# Antibody variants against a CdiI immunity protein

The target is a CdiI immunity protein domain-containing protein from Erythrobacteraceae.

Target sequence (residues unprefixed): MNHFPPTEIRNLNELEAFDAMIAFIRAYWELRGKTSDDIANLLSNIDRNVWANGVPGDPASWGDWQIAVSSVLRTNGS

Starting Fv (H: heavy, L: light, each numbered sequentially): VH: QVQLVQSGAEVKKPGASVKVSCKAFGYTHDDYFIHWVRQAPGQGLEWVGWIPMYPDKTNYAQKFQGRVTMTRDTSISTAYMELSRLRSDDTAVYYCARELLTNNFFDIWGQGTMVTVSS VL: DIQMTQSPSSVSASVGDRVTIACRASESVFMFLNWYQQRPGKAPQLLIYAIKNLYSGVPSRFSGSGSGTDFTLTINSLQPEDFATYYCQQTKRQPETFGGGTKLEIK

Predicted starting complex, target first:
């Protein structure tokens, strides 16, 4: 029998979580045959291998991510 | 050191099948895809299809649909490509190549398996 | 399918030369463009990913540039080990197509 959430949950820092999100979305896109240009564009904007300093392809993405992280932490804290 | 090791060369007659293996060494996780790419003598690279080590799914180039089957055994870190109803224009070197989940490129390639189809 | 066109199909050059290789996609591939080197009798090896990023261990004489549909690989100060065939690859859409290759030969 599968339980959710699982009993062993790893801790990730914000950057690790961002990179995991990228990997999850890319796998989703590839497993569906890479048919969505909107997902391809999203991936290009959040990819951290575009600039030498490792910022996302669209640098605003990190700030947007941090807003999302804060929203999640407020919900779990309440 | 991570490497992909492929099964040895094969000589087949038209109409036969061939199954090529690709075993990953030095990496025990299942967060990658194996792509298959072939190269006819003197020709360029042609993508055949791919299989993730997790989950068990596949996608093939249209020209190989119905003749190719890709499988994997995660317990021994091995992917397989089987091509059926062989014809002389299937003569090629068949490569496996790894794509990590975090990347969008083929970072490690197998050494290639020559498949010769002749009467 | 996304067509990838490489030019030239072959080029003769001398050690120390600067060589450029062009790759054109039939539609925008965003940043999903890679370059591979294949020496005779060997498997391809990754050189550059996401247009311009050198893969680990690749010499700095290699560089990539371009955007959208038009891309260039440049080799500065050609070395003997650089005589090989070069392929571009798009990974925006499956099938993940390669260019036809550019054979770099010693003059």
């Amino acid at each position: 029998m599968n339980h959710f959430p699982p009993t062993e949950i790893r801790n990730l820092n914000e950057l690790e979580a961002f990179d995991a999100m990228i990997a999850f979305i890319r796998a989703y896109w590839e497993l569906r045959g890479k048919t969505s240009d909107d997902i391809a564009n999203l991936l290009s904007n959040i990819d951290r291998n575009v600039w030498a300093n490792g910022v996302p392809g669209d640098p605003a993405s990190w700030g947007d991510w941090q807003i999302a992280v804060s929203s999640v932490l407020r919900t779990n804290g309440s | 050191q991570v490497q992909l090791v492929q099964s040895g060369a094969e000589v087949k007659k038209p109409g036969a099948s061939v199954k090529v293996s690709c075993k990953a060494f030095g990496y025990t996780h299942d967060d990658y895809f194996i792509h298959w790419v072939r190269q006819a003598p003197g020709q360029g690279l042609e993508w055949v299809g791919w299989i993730p080590m997790y989950p068990d799914k596949t996608n093939y180039a249209q020209k190989f649909q119905g003749r190719v089957t890709m499988t994997r055994d995660t317990s021994i870190s091995t992917a397989y490509m089987e091509l059926s109803r062989l014809r002389s224009d299937d003569t090629a070197v068949y490569y496996c190549a790894r794509e990590l989940l975090t990347n969008n490129f083929f970072d490690i390639w197998g050494q290639g398996t020559m498949v010769t189809v002749s009467s | 399918d996304i067509q990838m066109t490489q030019s030239p199909s072959s080029v003769s050059a001398s050690v120390g030369d600067r060589v450029t290789i062009a790759c054109r996609a039939s539609e925008s591939v965003f940043m999903f463009l890679n370059w591979y080197q294949q020496r005779p009798g060997k498997a391809p090896q990754l050189l550059i990913y996401a247009i311009k990023n050198l893969y680990s261990g690749v010499p700095s004489r290699f560089s990539g540039s371009g955007s959208g549909t038009d891309f260039t690989l440049t080799i500065n100060s050609l070395q003997p080990e650089d005589f090989a065939t070069y392929y571009c690859q798009q990974t925006k859409r499956q099938p993940e197509t390669f260019g036809g290759g550019t054979k770099l030969e010693i003059k």

All structures and binding effects described here are predicted by computation, and none is measured.

## The CDR3 loops and their surroundings

Q: H:W50 rests against target residues E30 and L31, while H:T102 grazes A23 and R26. What do the swaps H:W50L and H:T102D do?

A: The pair greatly underperforms the start in silico, so the start remains the running best. No reliable pose emerges. Lost aromatic packing, the added charge or both may be responsible.

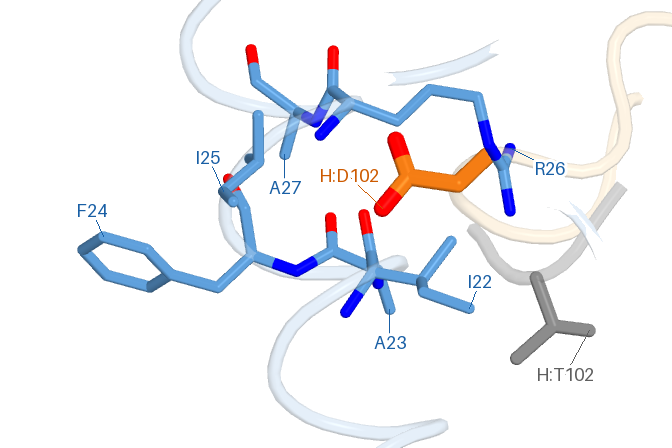
H:T102D overlaid on the earlier pose near A23, R26 and A27, with the old side chain gray, the new orange and target residues blue. Here and below, any dashes link polar atoms that lie close in one sampled model; the text goes by what most predictions agree on, which may be fewer bonds.

Q: L:E96 forms a salt bridge with K34. How does L:E96D fare?

A: It is inferior by the score and is dropped. The pose is uncertain, but aspartate, one carbon shorter, may struggle to reach the lysine.

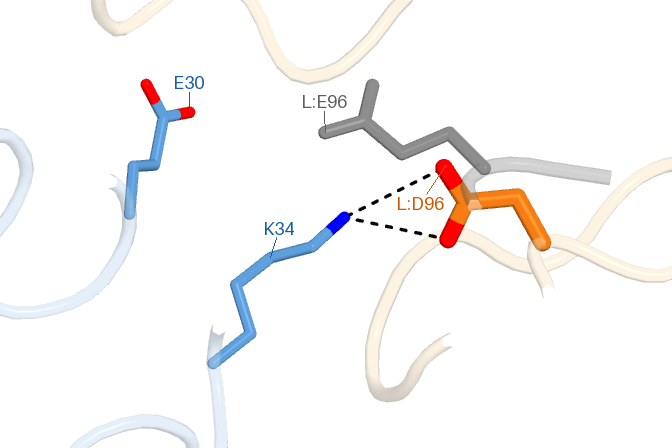
L:E96D beside E30 and K34.

Q: What if H:T102Y alone replaces the threonine grazing A23 and R26?

A: This step underperforms by a wide margin and is discarded. Without a dependable pose, crowding by the large ring is only an inference.

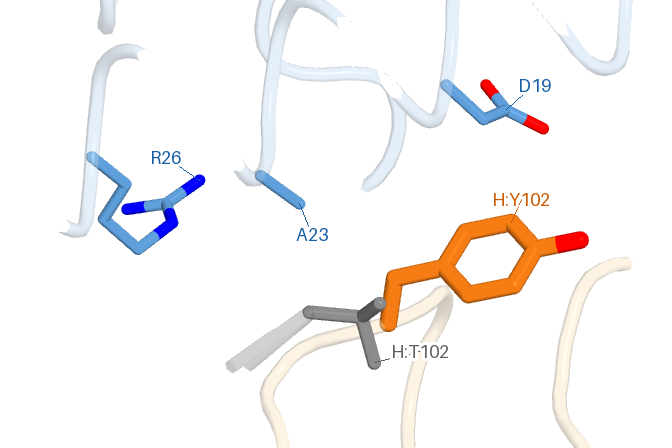
H:T102Y with D19, A23 and R26.

Q: H:N103 makes a backbone hydrogen bond to R26, and L:Q94 lies against K34. What follows from H:N103E with L:Q94K?

A: The variant underperforms and is set aside, its contacts unresolved. A lysine near K34 could be repelled, though either swap may be at fault.

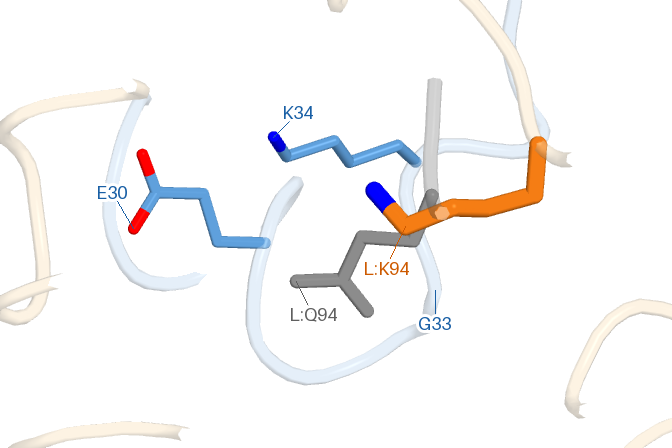
L:Q94K near E30, G33 and K34.

Q: H:T102 brushes A23 and R26, and H:N104 brushes R26 and K34. How do H:T102S and H:N104P compare?

A: By the score they are inferior, and neither is kept. The complex cannot be placed confidently, but proline may distort CDR-H3 by restricting its backbone.

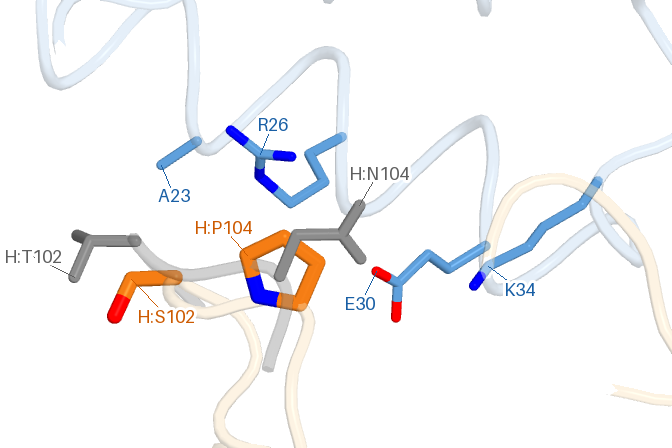
H:T102S and H:N104P with A23, R26, E30 and K34.

Q: H:L101 contacts A23 and A27, and its backbone hydrogen-bonds to R26. What happens with H:L101I plus H:T102E at its lightly engaged neighbor?

A: They underperform heavily, leaving the start in place. No trustworthy pose explains this, though glutamate may be too long for H:102.

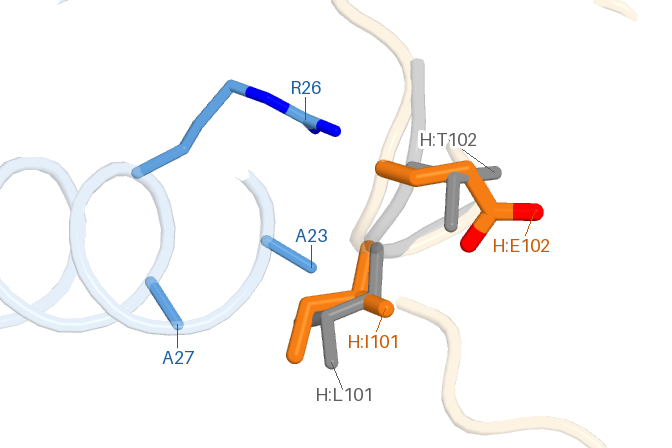
H:L101I and H:T102E overlaid on the earlier pose, with A23, R26 and A27.

Q: In CDR-L1, L:M31 leans on S44 and D47. What does L:M31K do?

A: It is inferior by the score and is not retained. Lysine could in principle pair with D47, but no reliable pose supports that, and methionine's packing may matter more.

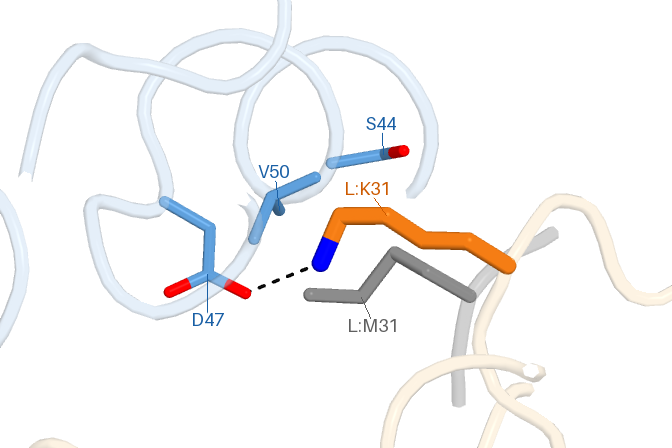
L:M31K near S44, D47 and V50.

Q: Back in CDR-H3, H:N104 only skims R26 and K34. What about H:N104D?

A: It outperforms the start in silico and becomes the running best. Aspartate forms salt bridges with both residues while keeping roughly asparagine's shape. That attraction presumably outweighs repulsion from nearby E30.

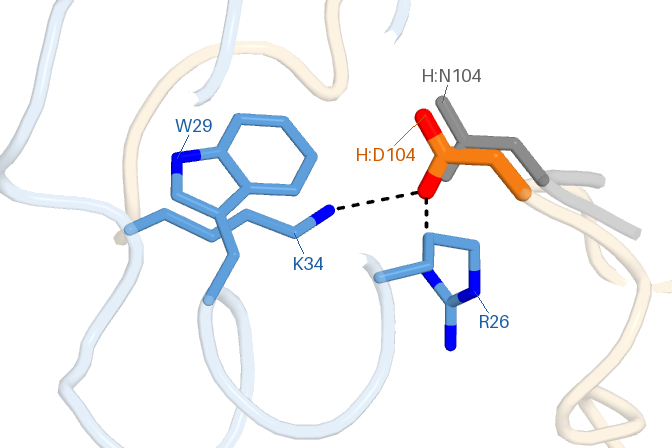
H:N104D with R26, W29 and K34.

## The light-chain loops and CDR-H2

Q: L:F30 sits against A40 and N41, while L:Q94 contacts K34 and now hydrogen-bonds to E30. How does L:F30L with L:Q94Y fare?

A: The pair is superior by the score, and both swaps join the running best. Leucine keeps A40 and N41 and adds S44, while tyrosine lies across E30, G33 and K34. Elsewhere, H:W50 leaves E30, and R26 loses its salt bridge to H:E99 and hydrogen bond to H:L101. Better light-chain packing may compensate, though neither swap can be credited alone.

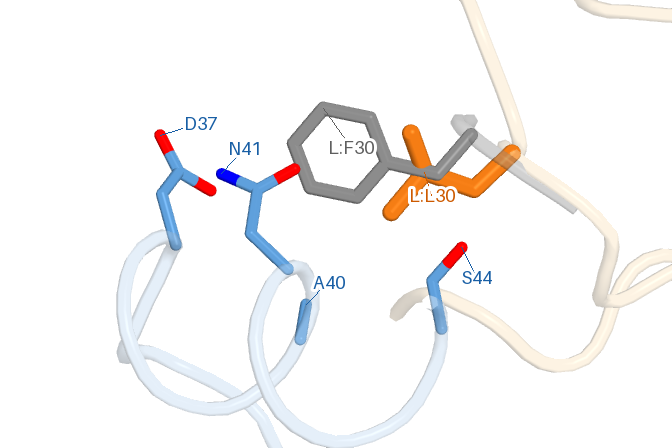
L:F30L with D37, A40, N41 and S44.

Q: L:K52 touches V50 and hydrogen-bonds to its backbone, while the backbone of L:T91 bonds to K34. What comes of L:K52L and L:T91V?

A: They roughly tie with the running best, which stands. Leucine hardly reaches V50, suggesting that contact is dispensable. Valine keeps the K34 bond, which needs no threonine hydroxyl.

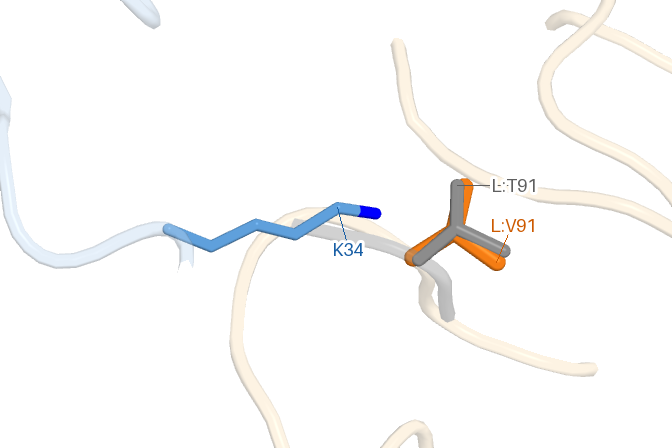
L:T91V beside K34.

Q: In CDR-H2, H:P52 makes glancing contact with target L31. What does H:P52L change?

A: The result is about level, and the swap is not adopted. Leucine also just grazes L31, while H:F33 and H:P55 lose their packing against it. The extra bulk apparently brings no closer fit.

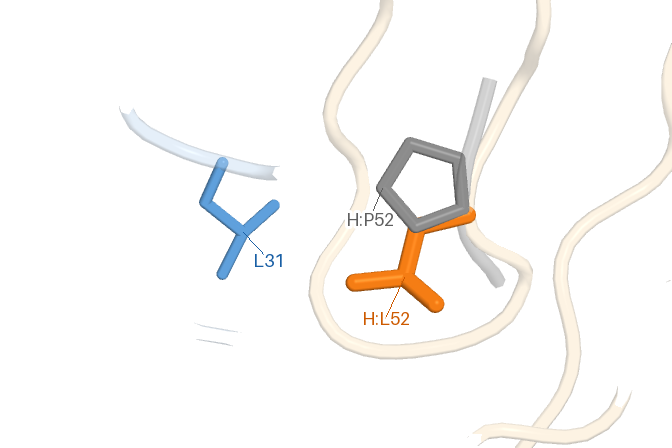
H:P52L beside target L31.

Q: L:K92 now only skirts W29, K34, D37 and A40, whereas L:Y94 covers E30, G33 and K34. How do L:K92W and L:Y94T perform?

A: They are far inferior by the score and are rejected, with no credible pose. Tryptophan may crowd the site and removes a positive charge near D37, while threonine offers less surface than tyrosine.

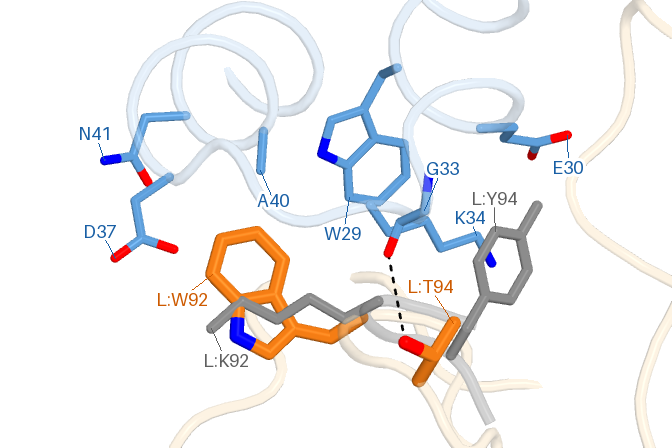
L:K92W and L:Y94T with W29, E30, G33, K34, D37 and A40.

## Packing against the target's helices

Q: L:L30 meets A40, N41 and S44, and L:F32 meets W29 and A40. What results from the reversal L:L30F combined with L:F32I?

A: This step greatly underperforms the running best, which is unchanged. L:F30 touches D37 instead of S44, and L:I32 still reaches W29 and A40. L:M31 loses S44 and D47, although L:K52 gains W51. CDR-L1 may sit less well, but the swaps' shares cannot be separated.

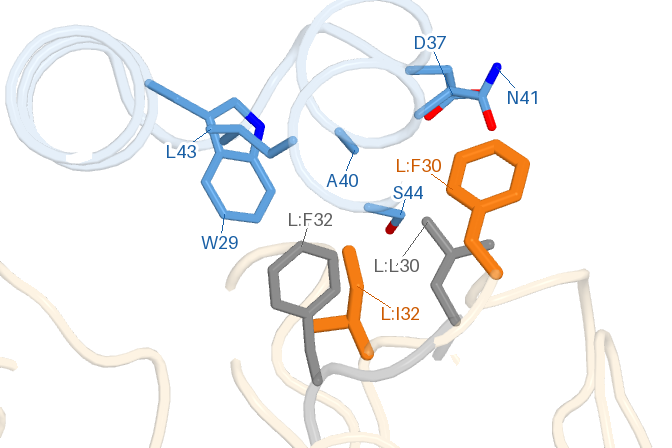
L:L30F and L:F32I with W29, D37, A40, N41 and S44.

Q: H:P52 grazes target L31, and H:T102 now makes a backbone hydrogen bond to R26. What happens with H:P52V and H:T102S?

A: Together they outperform the running best in silico and are carried forward. Valine settles against L31. Serine nestles against A23, R26 and A27, with backbone hydrogen bonds to R26 and E30. Meanwhile H:P55 loses L31 and L:Y94 loses E30.

The smaller serine may let CDR-H3 approach more closely, which would implicate proline in the earlier pairing with H:N104P. However, neither swap here is tested alone.

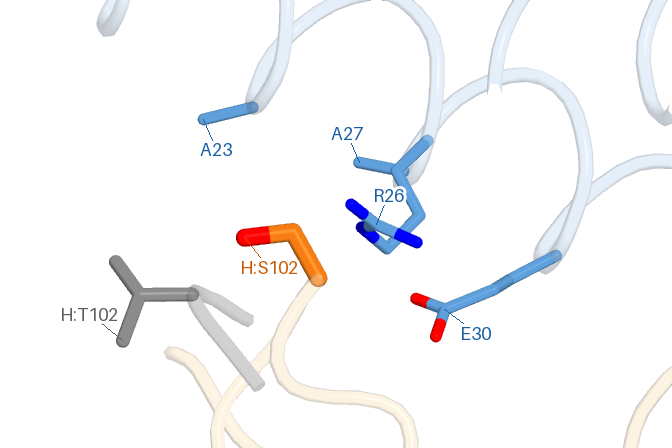
H:T102S with A23, R26, A27 and E30, the old binder overlaid on the new pose.

Q: H:F33 in CDR-H1 presses on E30 and L31, and L:F32 on W29 and A40. How do H:F33H and L:F32M compare?

A: They are inferior by the score and are left out. Histidine scarcely reaches E30, and methionine retains only W29. H:W50 and H:V52 lose L31 and H:L101 loses A27, although H:K57 gains packing with L31 and L:R93 a hydrogen bond to the K34 backbone. One or both phenylalanines probably help seat the surrounding loops.

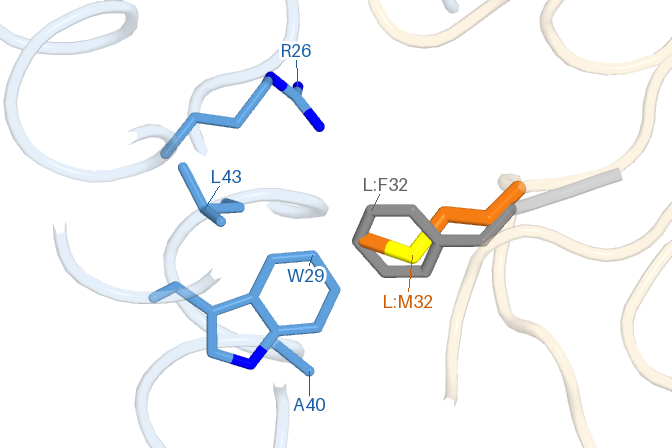
L:F32M with R26, W29, A40 and L43.

## The whole interface

The overall best carries H:P52V, H:T102S, H:N104D, L:F30L and L:Q94Y. It far outperforms the start in silico, and its interface is predicted with moderate confidence.

Its sequence: VH: QVQLVQSGAEVKKPGASVKVSCKAFGYTHDDYFIHWVRQAPGQGLEWVGWIVMYPDKTNYAQKFQGRVTMTRDTSISTAYMELSRLRSDDTAVYYCARELLSNDFFDIWGQGTMVTVSS VL: DIQMTQSPSSVSASVGDRVTIACRASESVLMFLNWYQQRPGKAPQLLIYAIKNLYSGVPSRFSGSGSGTDFTLTINSLQPEDFATYYCQQTKRYPETFGGGTKLEIK

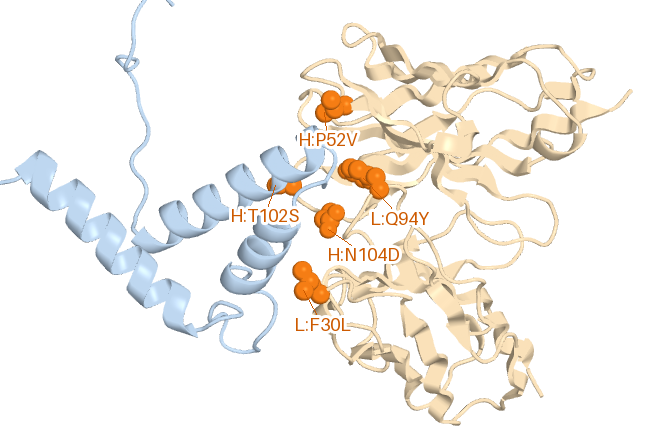
The final complex, with the target pale blue, the binder pale orange and side chains that differ from the start as orange spheres.

The predictions favor acidic partners for target K34: aspartate at H:104, and glutamate rather than aspartate at L:96. Nearby, L:R93 pairs with D37. They also favor nonpolar packing on the helices, with H:F33, H:W50 and H:V52 around target L31, and L:L30, L:M31 and L:F32 along W29, A40 and S44. A small serine at H:102 and a tyrosine at L:94 appear to suit their sites, though these and most packing preferences rest on paired swaps.

Designs fare worse in silico with bulky or acidic residues at H:102, lysine at L:31, or combinations that put proline at H:104 or remove the aromatic side chains of H:F33, H:W50, L:F32 or L:Y94.